A surface that mixes charged side chains with aliphatic ones poses a double problem for an antibody. Covering the hydrocarbon is rewarding, but any polar group stripped of water along the way needs a new partner. The site on the bacterial HTH-type transcriptional repressor NsrR was such a surface, spread over helices and loops.

Target sequence: MQLTSFTDYGLRALIYLASLPEGELTSITKVTEIYNVSRNHMVKIINKLGQLGYIETVRGKNGGIRLGKSAESIIVGDVVRAIEPLQIVNCSLDFCHITPACRLKGVLADAREAFLAELDKYTLLTLVEDNAPLLNLLSNPNKL

Starting antibody Fv: VH: QVQLQESGPGLVKPSQTLSLTCSFSGFSLTTRFIKVGWIRQPSGKGLEWLAYIRSSGEAEYNPSLKSRLTISKDTSKNQVSLKITSVTAADTAVYFCARIRRGEFDYWGQGTLVTVSS VL: DIQMTQSTSSLSASVGDRVTITCRASQRIGHVLAWYQQKPGKAVKLLIYYADKLQSGVPSRFSGSGSGTDYTLTISSLQQEDFATYFCQQSKDTPWTFGQGTKLEIK

Computed backbone of the complex, before any changes:
Amino acid sequence: MQLTSFTDYGLRALIYLASLPEGELTSITKVTEIYNVSRNHMVKIINKLGQLGYIETVRGKNGGIRLGKSAESIIVGDVVRAIEPLQIVNCSLDFCHITPACRLKGVLADAREAFLAELDKYTLLTLVEDNAPLLNLLSNPNKL
Amino acid sequence: QVQLQESGPGLVKPSQTLSLTCSFSGFSLTTRFIKVGWIRQPSGKGLEWLAYIRSSGEAEYNPSLKSRLTISKDTSKNQVSLKITSVTAADTAVYFCARIRRGEFDYWGQGTLVTVSS
Amino acid sequence: DIQMTQSTSSLSASVGDRVTITCRASQRIGHVLAWYQQKPGKAVKLLIYYADKLQSGVPSRFSGSGSGTDYTLTISSLQQEDFATYFCQQSKDTPWTFGQGTKLEIK
């Protein structure tokens, strides 16, 4: 099972912003350089995260982007719920005639919630605090 | 060891400004991800978060009180101050300052009682 | 705003009892929940952070559990010094909010 690239780079963008000194602004260009990802893809991700309140865009000459909420308040599971499509099977009556008696939908819903419940144990802060190896890697943009 | 101490006026008249100071030791507000905040407790009632301030100087306020609150810091003195304007009897409470680490208040001061009375 | 509800305002218990105190959030807060102990004349003490992590220096008889919206603080064998008021607190969204408190009294 693999997250979409949208969610993957969305989480990575948030991790980078959380690694900066509090209140420090950066740019979409810097994020794309760190992760070696297309600007068009990252702009869509940043816009979505901005609509959700996870990223704040500051316009103007000295503007940029930063976290829209404190890193300790951004729960990883909530970000995934907001931006990852998590429907595992189609059990609608239009698609599956056994839906009224089908237990598979319920079992997979429980499995999905277990996955999200594990992610709910972590905030962006838990991923970046006391993590000097991460900070060093983020200082050296991906050149491979 | 981390310690925090509140100081305040004890008695304030209605419509005046309440000024509180938190002096702390054992940590600095230059430490990454550390904040200092204020909580109050009216007699026999629950706890109400008022504000916090980050090492950057950025502040967050309880929206119900935001128009009356100002939090500030003096990093060189290891102090954080809170002002509440236009006080009423409803502002009578014990006021605590506390250190914030991950969203939890890991060390608290003893509290200082402030009474608003004519 | 996220409301934190402690449905029991007071409990009576005896030394040695197993005690549970409950806290419910008005919306999902994940594991960003803390428990505090308040005694008259003493500073408020953090017991549990991240719903189930024991703060340094807190006795192991204290434990926390729960996720989503429903959380519990458990004292496995109540001691004389544990008679106090207990509060839960969320830090998912500002305003950060506390439960109303549960006073634990000697029976």

All structures and binding effects described here were computed, and none was measured in a laboratory. Residues are numbered sequentially along each chain, and antibody residues are marked heavy or light. Each round made substitutions in the template, meaning the best design up to that point.

## Round 1: heavy R32S/F33I/R102N

Heavy Arg32 and Phe33 in CDR-H1 and heavy Arg102 in CDR-H3 all became smaller residues. Their original contacts were unknown, because the starting design could not be placed reliably on NsrR. Predicted binding strength for the variant seemed lower than for the template. Its placement was also uncertain, so the loss could not be traced to the missing charges or the missing ring.

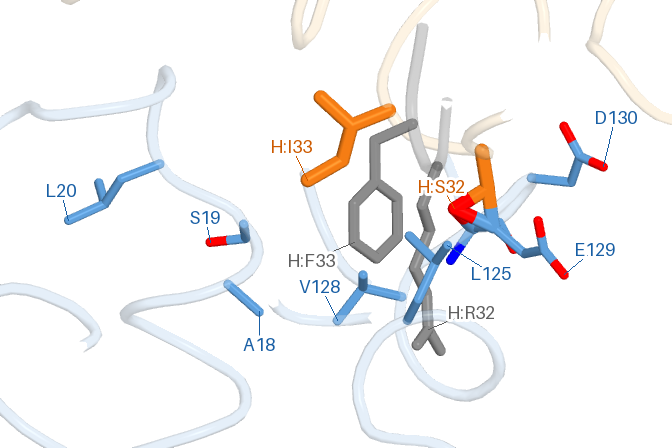
Heavy R32S/F33I is shown near target Ser19, Leu125 and Val128, with the old binder laid onto the new pose, old side chains in gray, new ones in orange and target residues in blue. In every panel, a dashed line is a polar contact in that particular model; the discussion ignores those that don't recur across predictions.

## Round 2: light H31D

Light His31 in CDR-L1, which had no assignable partner, became a negatively charged aspartate. Swapped into the template, H31D was predicted to impair binding. No dependable structure emerged to explain why.

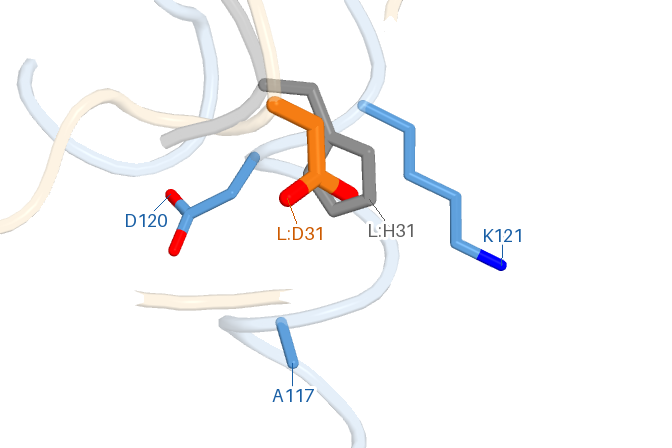
Light H31D is shown with target Ala117, Asp120 and Lys121.

## Round 3: heavy R102P

Proline replaced heavy Arg102, whose contacts were still undefined. Scoring R102P suggested poorer binding to the target. The variant found no convincing pose. Proline both removes the charge and restricts the backbone, and either could have mattered.

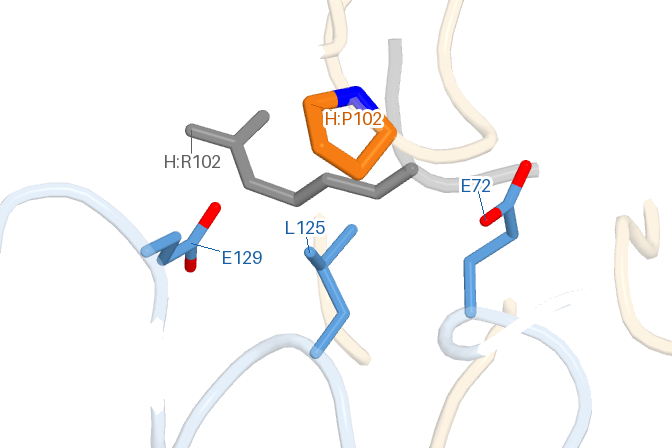
Heavy R102P is shown with target Glu72, Leu125 and Glu129.

## Round 4: heavy R102N

The same arginine became asparagine, this time with CDR-H1 untouched. In the model, R102N seemed unfavorable to binding. The geometry remained unresolved, but asparagine lacks proline's rigidity, so the common cause may have been the loss of arginine's charge or reach.

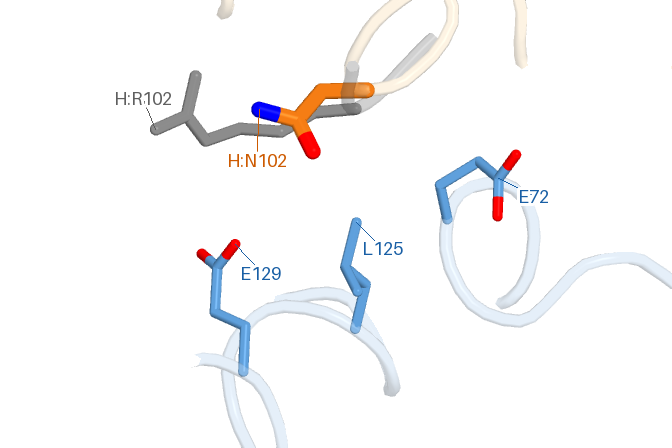
Heavy R102N appears beside target Glu72, Leu125 and Glu129.

## Round 5: heavy R102L/G103L

Leucines replaced heavy Arg102 and its neighbor Gly103, neither of which had known contacts. The prediction for this variant was that it bound the target worse. It gave no trustworthy pose, and the two effects could not be separated. Still, every variant lacking heavy Arg102 had fallen behind, and the starting design remained the template.

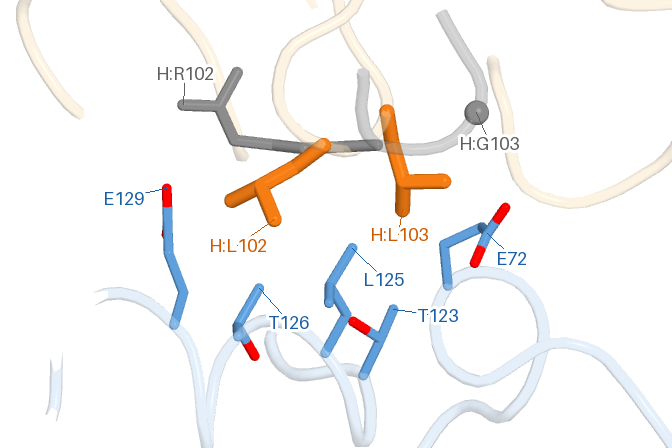
Heavy R102L/G103L is shown with target Glu72, Leu125, Thr126 and Glu129.

## Round 6: heavy R54N

Heavy Arg54 in CDR-H2, also without an established partner, was shortened to a neutral asparagine. Computed binding strength for the R54N variant seemed higher than for the template, and it became the new template.

The complex now had a credible pose, in which heavy Asn54 hydrogen-bonded to target Glu22. Charge alone would have recommended arginine beside a glutamate. The likely lesson was that a short amide fitted the available space better than a long cation.

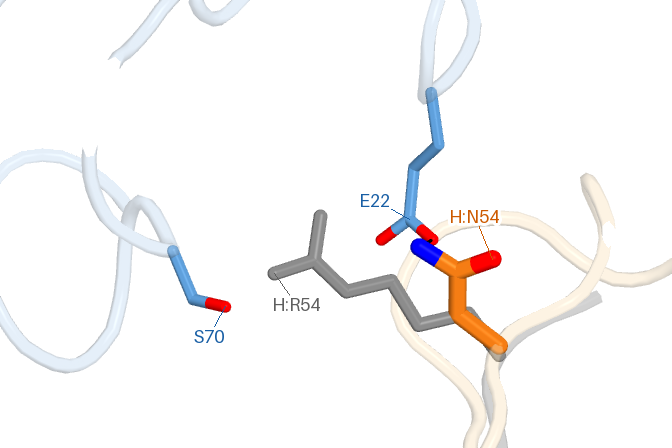
Heavy R54N is shown with target Glu22 and Ser70.

## Round 7: heavy Y52E/S56H

In CDR-H2, heavy Tyr52 had hydrogen-bonded to target Ser70, while heavy Ser56 had grazed target Glu22 and Gly23. Introduced into the template, Y52E/S56H sharply impaired predicted binding. The pose became unreliable. A new carboxylate may have been costly to bury, or histidine may have crowded the target loop, but neither substitution was tested alone.

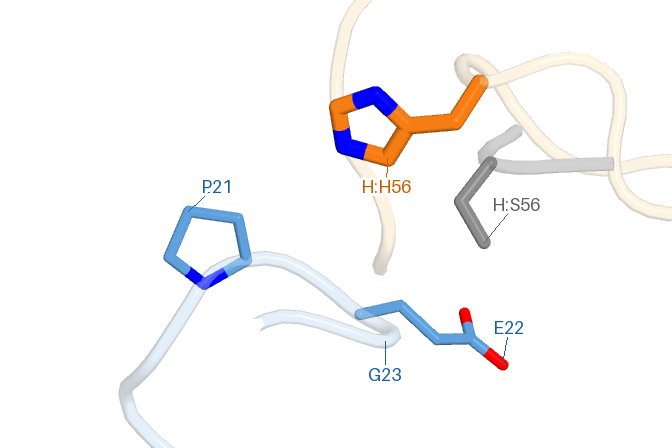
Heavy S56H is shown with target Pro21, Glu22 and Gly23.

## Round 8: heavy R32L/K35Y/S55D

Heavy Arg32 had rested against target Ser19 and hydrogen-bonded to the backbone of target Ala18 and Ser19. Heavy Lys35, also in CDR-H1, had formed a salt bridge with target Glu72, and heavy Ser55 in CDR-H2 had brushed target Glu22.

Scoring R32L/K35Y/S55D suggested far poorer binding. No clear pose survived. Removing two engaged cations while adding an acid near a glutamate probably spoiled the electrostatic match, though the share of each was unknown.

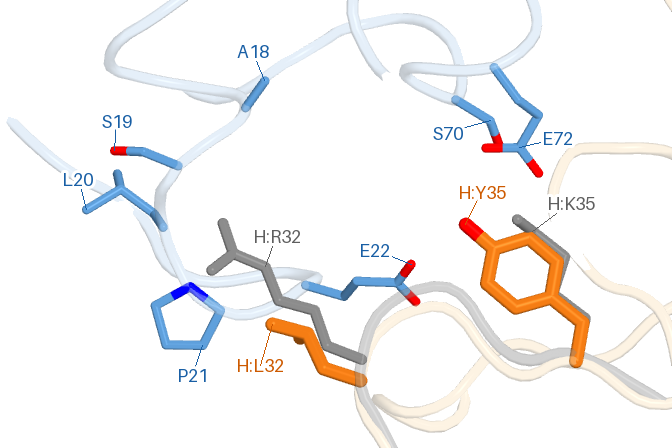
Heavy R32L/K35Y is shown near target Ala18, Ser19 and Glu72, with the variant laid onto the earlier design's pose.

## Round 9: heavy G103L

Heavy Gly103 in CDR-H3 had made only glancing contact with target Glu72. Placed in the template, G103L seemed strongly unfavorable to modelled binding. The antibody could no longer be positioned with confidence. Glycine takes little room and permits unusual backbone angles, so leucine may have crowded the interface or distorted the loop, which would also fit round 5.

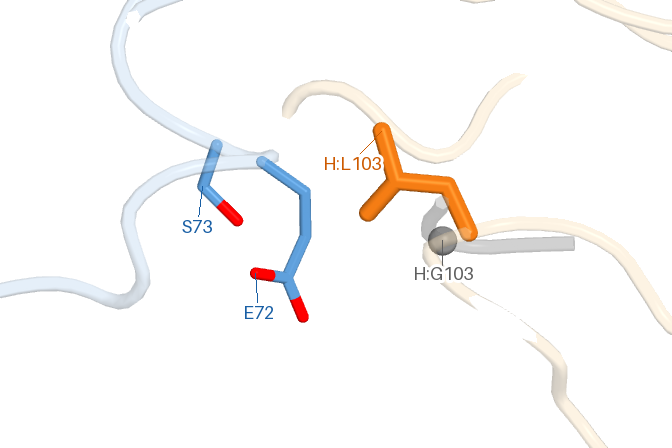
Heavy G103L is shown with target Glu72 and Ser73.

## Round 10: heavy F33Y/K35R and light K92Y

Heavy Phe33 had lain against target Leu125 and Val128, with a backbone hydrogen bond to target Glu22. Heavy Lys35 had paired with target Glu72. Light Lys92 in CDR-L3 had covered target Ile75 and formed a salt bridge with target Asp78.

The computed verdict on this variant was that it bound much worse. Its contacts could not be read reliably. Possible causes included a hydroxyl pushed into a nonpolar patch, a bulkier cation and a lost salt bridge.

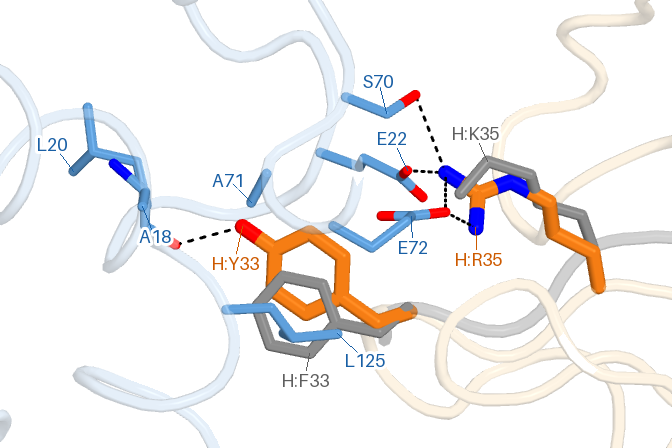
Heavy F33Y/K35R is shown with target Glu22, Glu72 and Leu125.

## Round 11: heavy R32S

Serine replaced heavy Arg32, which had gripped the target backbone at Ala18 and Ser19. Predicted binding strength for R32S seemed far lower than for the template. The pose lost its definition. Serine was probably too short to supply the same hydrogen bonds, and the leucine of round 8 had no side-chain donor at all.

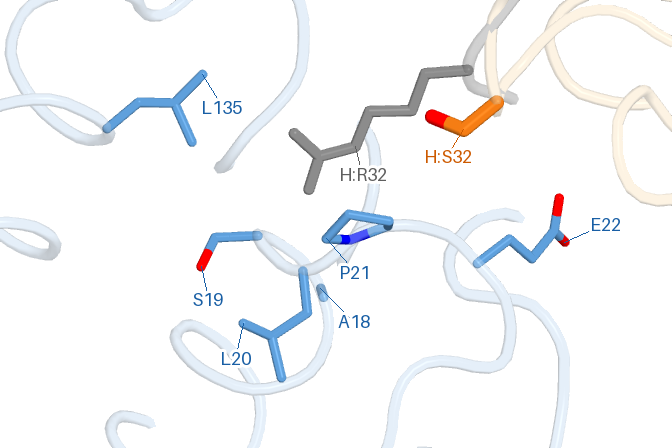
Heavy R32S is shown with target Ala18, Ser19, Pro21 and Leu135.

## Round 12: heavy E60K and light W96Y

Heavy Glu60 in CDR-H2 had no persistent target contact, and light Trp96 in CDR-L3 had skimmed target Glu72 and Ser73. Swapped into the template, the pair boosted predicted binding, and both were carried forward.

Heavy Lys60 likewise found no lasting partner, and light Tyr96 only brushed target Glu72, but light Lys92 gained a backbone hydrogen bond to target Ser73. The smaller ring may have let CDR-L3 settle, or the charge reversal may have suited the site's acidic residues from a distance.

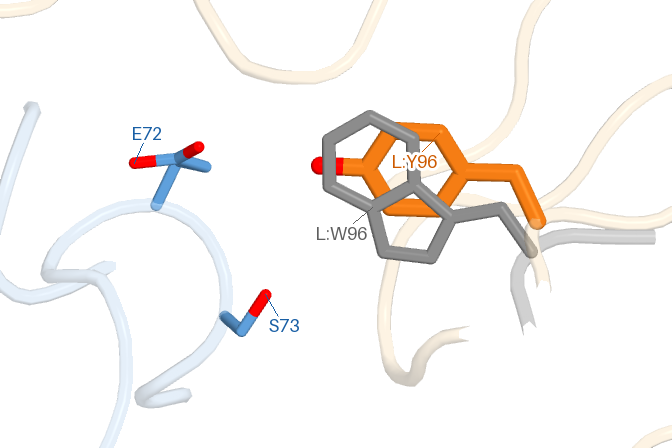
Light W96Y is shown with target Glu72 and Ser73.

## Round 13: heavy Y52M and light R28K/Y50L

Heavy Tyr52 had hydrogen-bonded to target Ser70, and light Tyr50 in CDR-L2 had leaned on target Thr126. Light Arg28 in CDR-L1 had formed salt bridges with target Asp78 and Asp120 while lying against the like-charged target Arg81.

Scoring the three substitutions suggested essentially unchanged binding, so the template stayed. Heavy Met52 and light Lys28 held no stable contacts, and light Leu50 scarcely reached target Thr126. Meanwhile light His31 settled against target Asp120 and light Val32 against target Ile75. This new packing, with relief of the repulsion, may have offset the lost polar bonds.

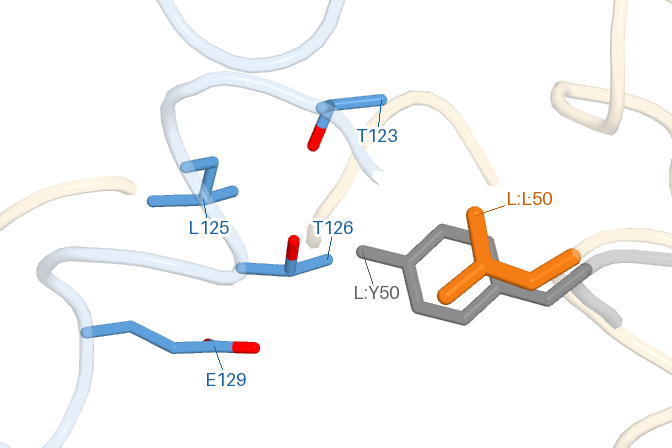
Light Y50L is shown with target Thr123, Leu125, Thr126 and Glu129.

## Round 14: heavy F33I

Heavy Phe33 had covered target Leu125, Val128 and Glu129 in the current template. The calculations made F33I seem highly unfavorable to binding. No dependable pose remained. Hydrophobicity alone was apparently insufficient, perhaps because branched isoleucine could not span the patch as a flat phenyl ring did.

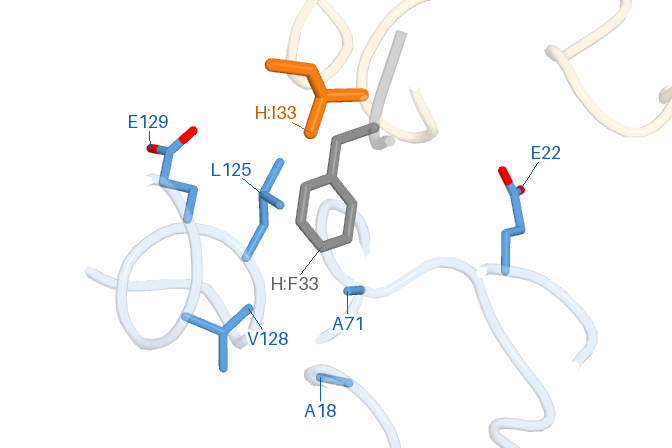
Heavy F33I is shown with target Leu125, Val128 and Glu129.

## Round 15: light Y50S

Light Tyr50, which had rested on target Thr126, was cut back to serine. Modelled binding strength for Y50S seemed higher than for the template, and the substitution was kept.

Light Ser50 had no regular partner. Elsewhere, light Val32 gained packing against target Ile75, the backbone hydrogen bond of light Lys92 moved from target Ser73 to Lys69, and light Arg28 lost its salt bridge to target Asp120. Removing the ring plausibly let the light chain reseat. The same Val32 contact had appeared with leucine in round 13, where the other substitutions could have masked a benefit.

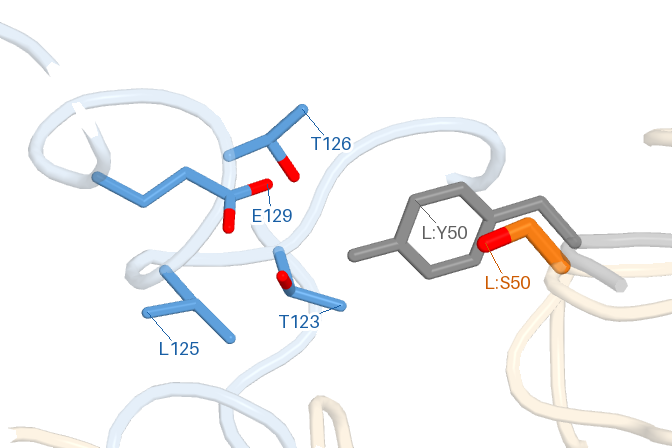
Light Y50S appears beside target Thr123, Leu125, Thr126 and Glu129.

## Round 16: heavy Y52W/E104M and light D93E

Heavy Tyr52 had kept its hydrogen bond to target Ser70, heavy Glu104 in CDR-H3 had no consistent contact, and light Asp93 in CDR-L3 had formed a salt bridge with target Lys69. The prediction here was that the variant bound better, and all three substitutions were retained.

Heavy Trp52 only grazed target Ser70, while heavy Met104 and light Glu93 had no lasting contacts. Target Glu22 gained a backbone hydrogen bond with heavy Phe33 and packing from heavy Ser56, although the like-charged heavy Glu58 also drew near it. A closer fit around that loop, or one less negative charge, may have helped, but no single substitution could be credited.

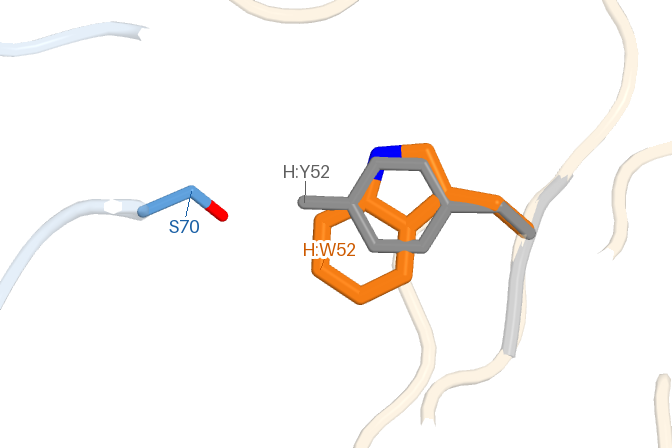
Heavy Y52W is shown with target Ser70.

## The resulting design

The best design came from round 16 and carried heavy Y52W/R54N/E60K/E104M and light Y50S/D93E/W96Y. It was predicted to bind far better than the start, with moderate confidence in the modelled interface.

Final sequence: VH: QVQLQESGPGLVKPSQTLSLTCSFSGFSLTTRFIKVGWIRQPSGKGLEWLAWINSSGEAKYNPSLKSRLTISKDTSKNQVSLKITSVTAADTAVYFCARIRRGMFDYWGQGTLVTVSS VL: DIQMTQSTSSLSASVGDRVTITCRASQRIGHVLAWYQQKPGKAVKLLIYSADKLQSGVPSRFSGSGSGTDYTLTISSLQQEDFATYFCQQSKETPYTFGQGTKLEIK

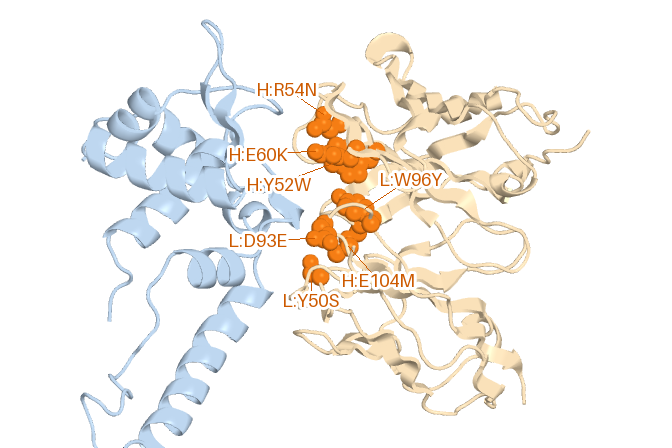
The whole final complex is shown with the target in pale blue, the binder in pale orange and the side chains that differ from the start as orange spheres.

## What the predictions favored

The clearest preferences lay in the heavy chain: a long hydrogen-bond donor, Arg32, for the target backbone at Ser19; a phenyl ring, Phe33, for target Leu125 and Val128; and a short amide, Asn54, for target Glu22.

Cations met the site's other acids in the final model. Heavy Lys35 paired with target Glu72, heavy Arg101 with target Asp130, heavy Arg102 with target Glu129, and light Lys92 with target Asp78. The last two also lay against target Leu125 and Ile75, respectively, showing how a long charged side chain can serve both halves of a mixed surface. Of these, only heavy Arg102 was tested alone.

In the light chain, the predictions favored a small residue at position 50, with Val32 against target Ile75. They also preferred histidine to aspartate at light position 31, which finished beside target Asp120.

The changes to avoid were removing the engaged cations, replacing heavy Phe33 and putting bulk at heavy Gly103. Other contacts, including the hydrogen bond to target Ser70 and the salt bridges to target Lys69 and Asp120, could be given up in designs whose predicted binding still improved.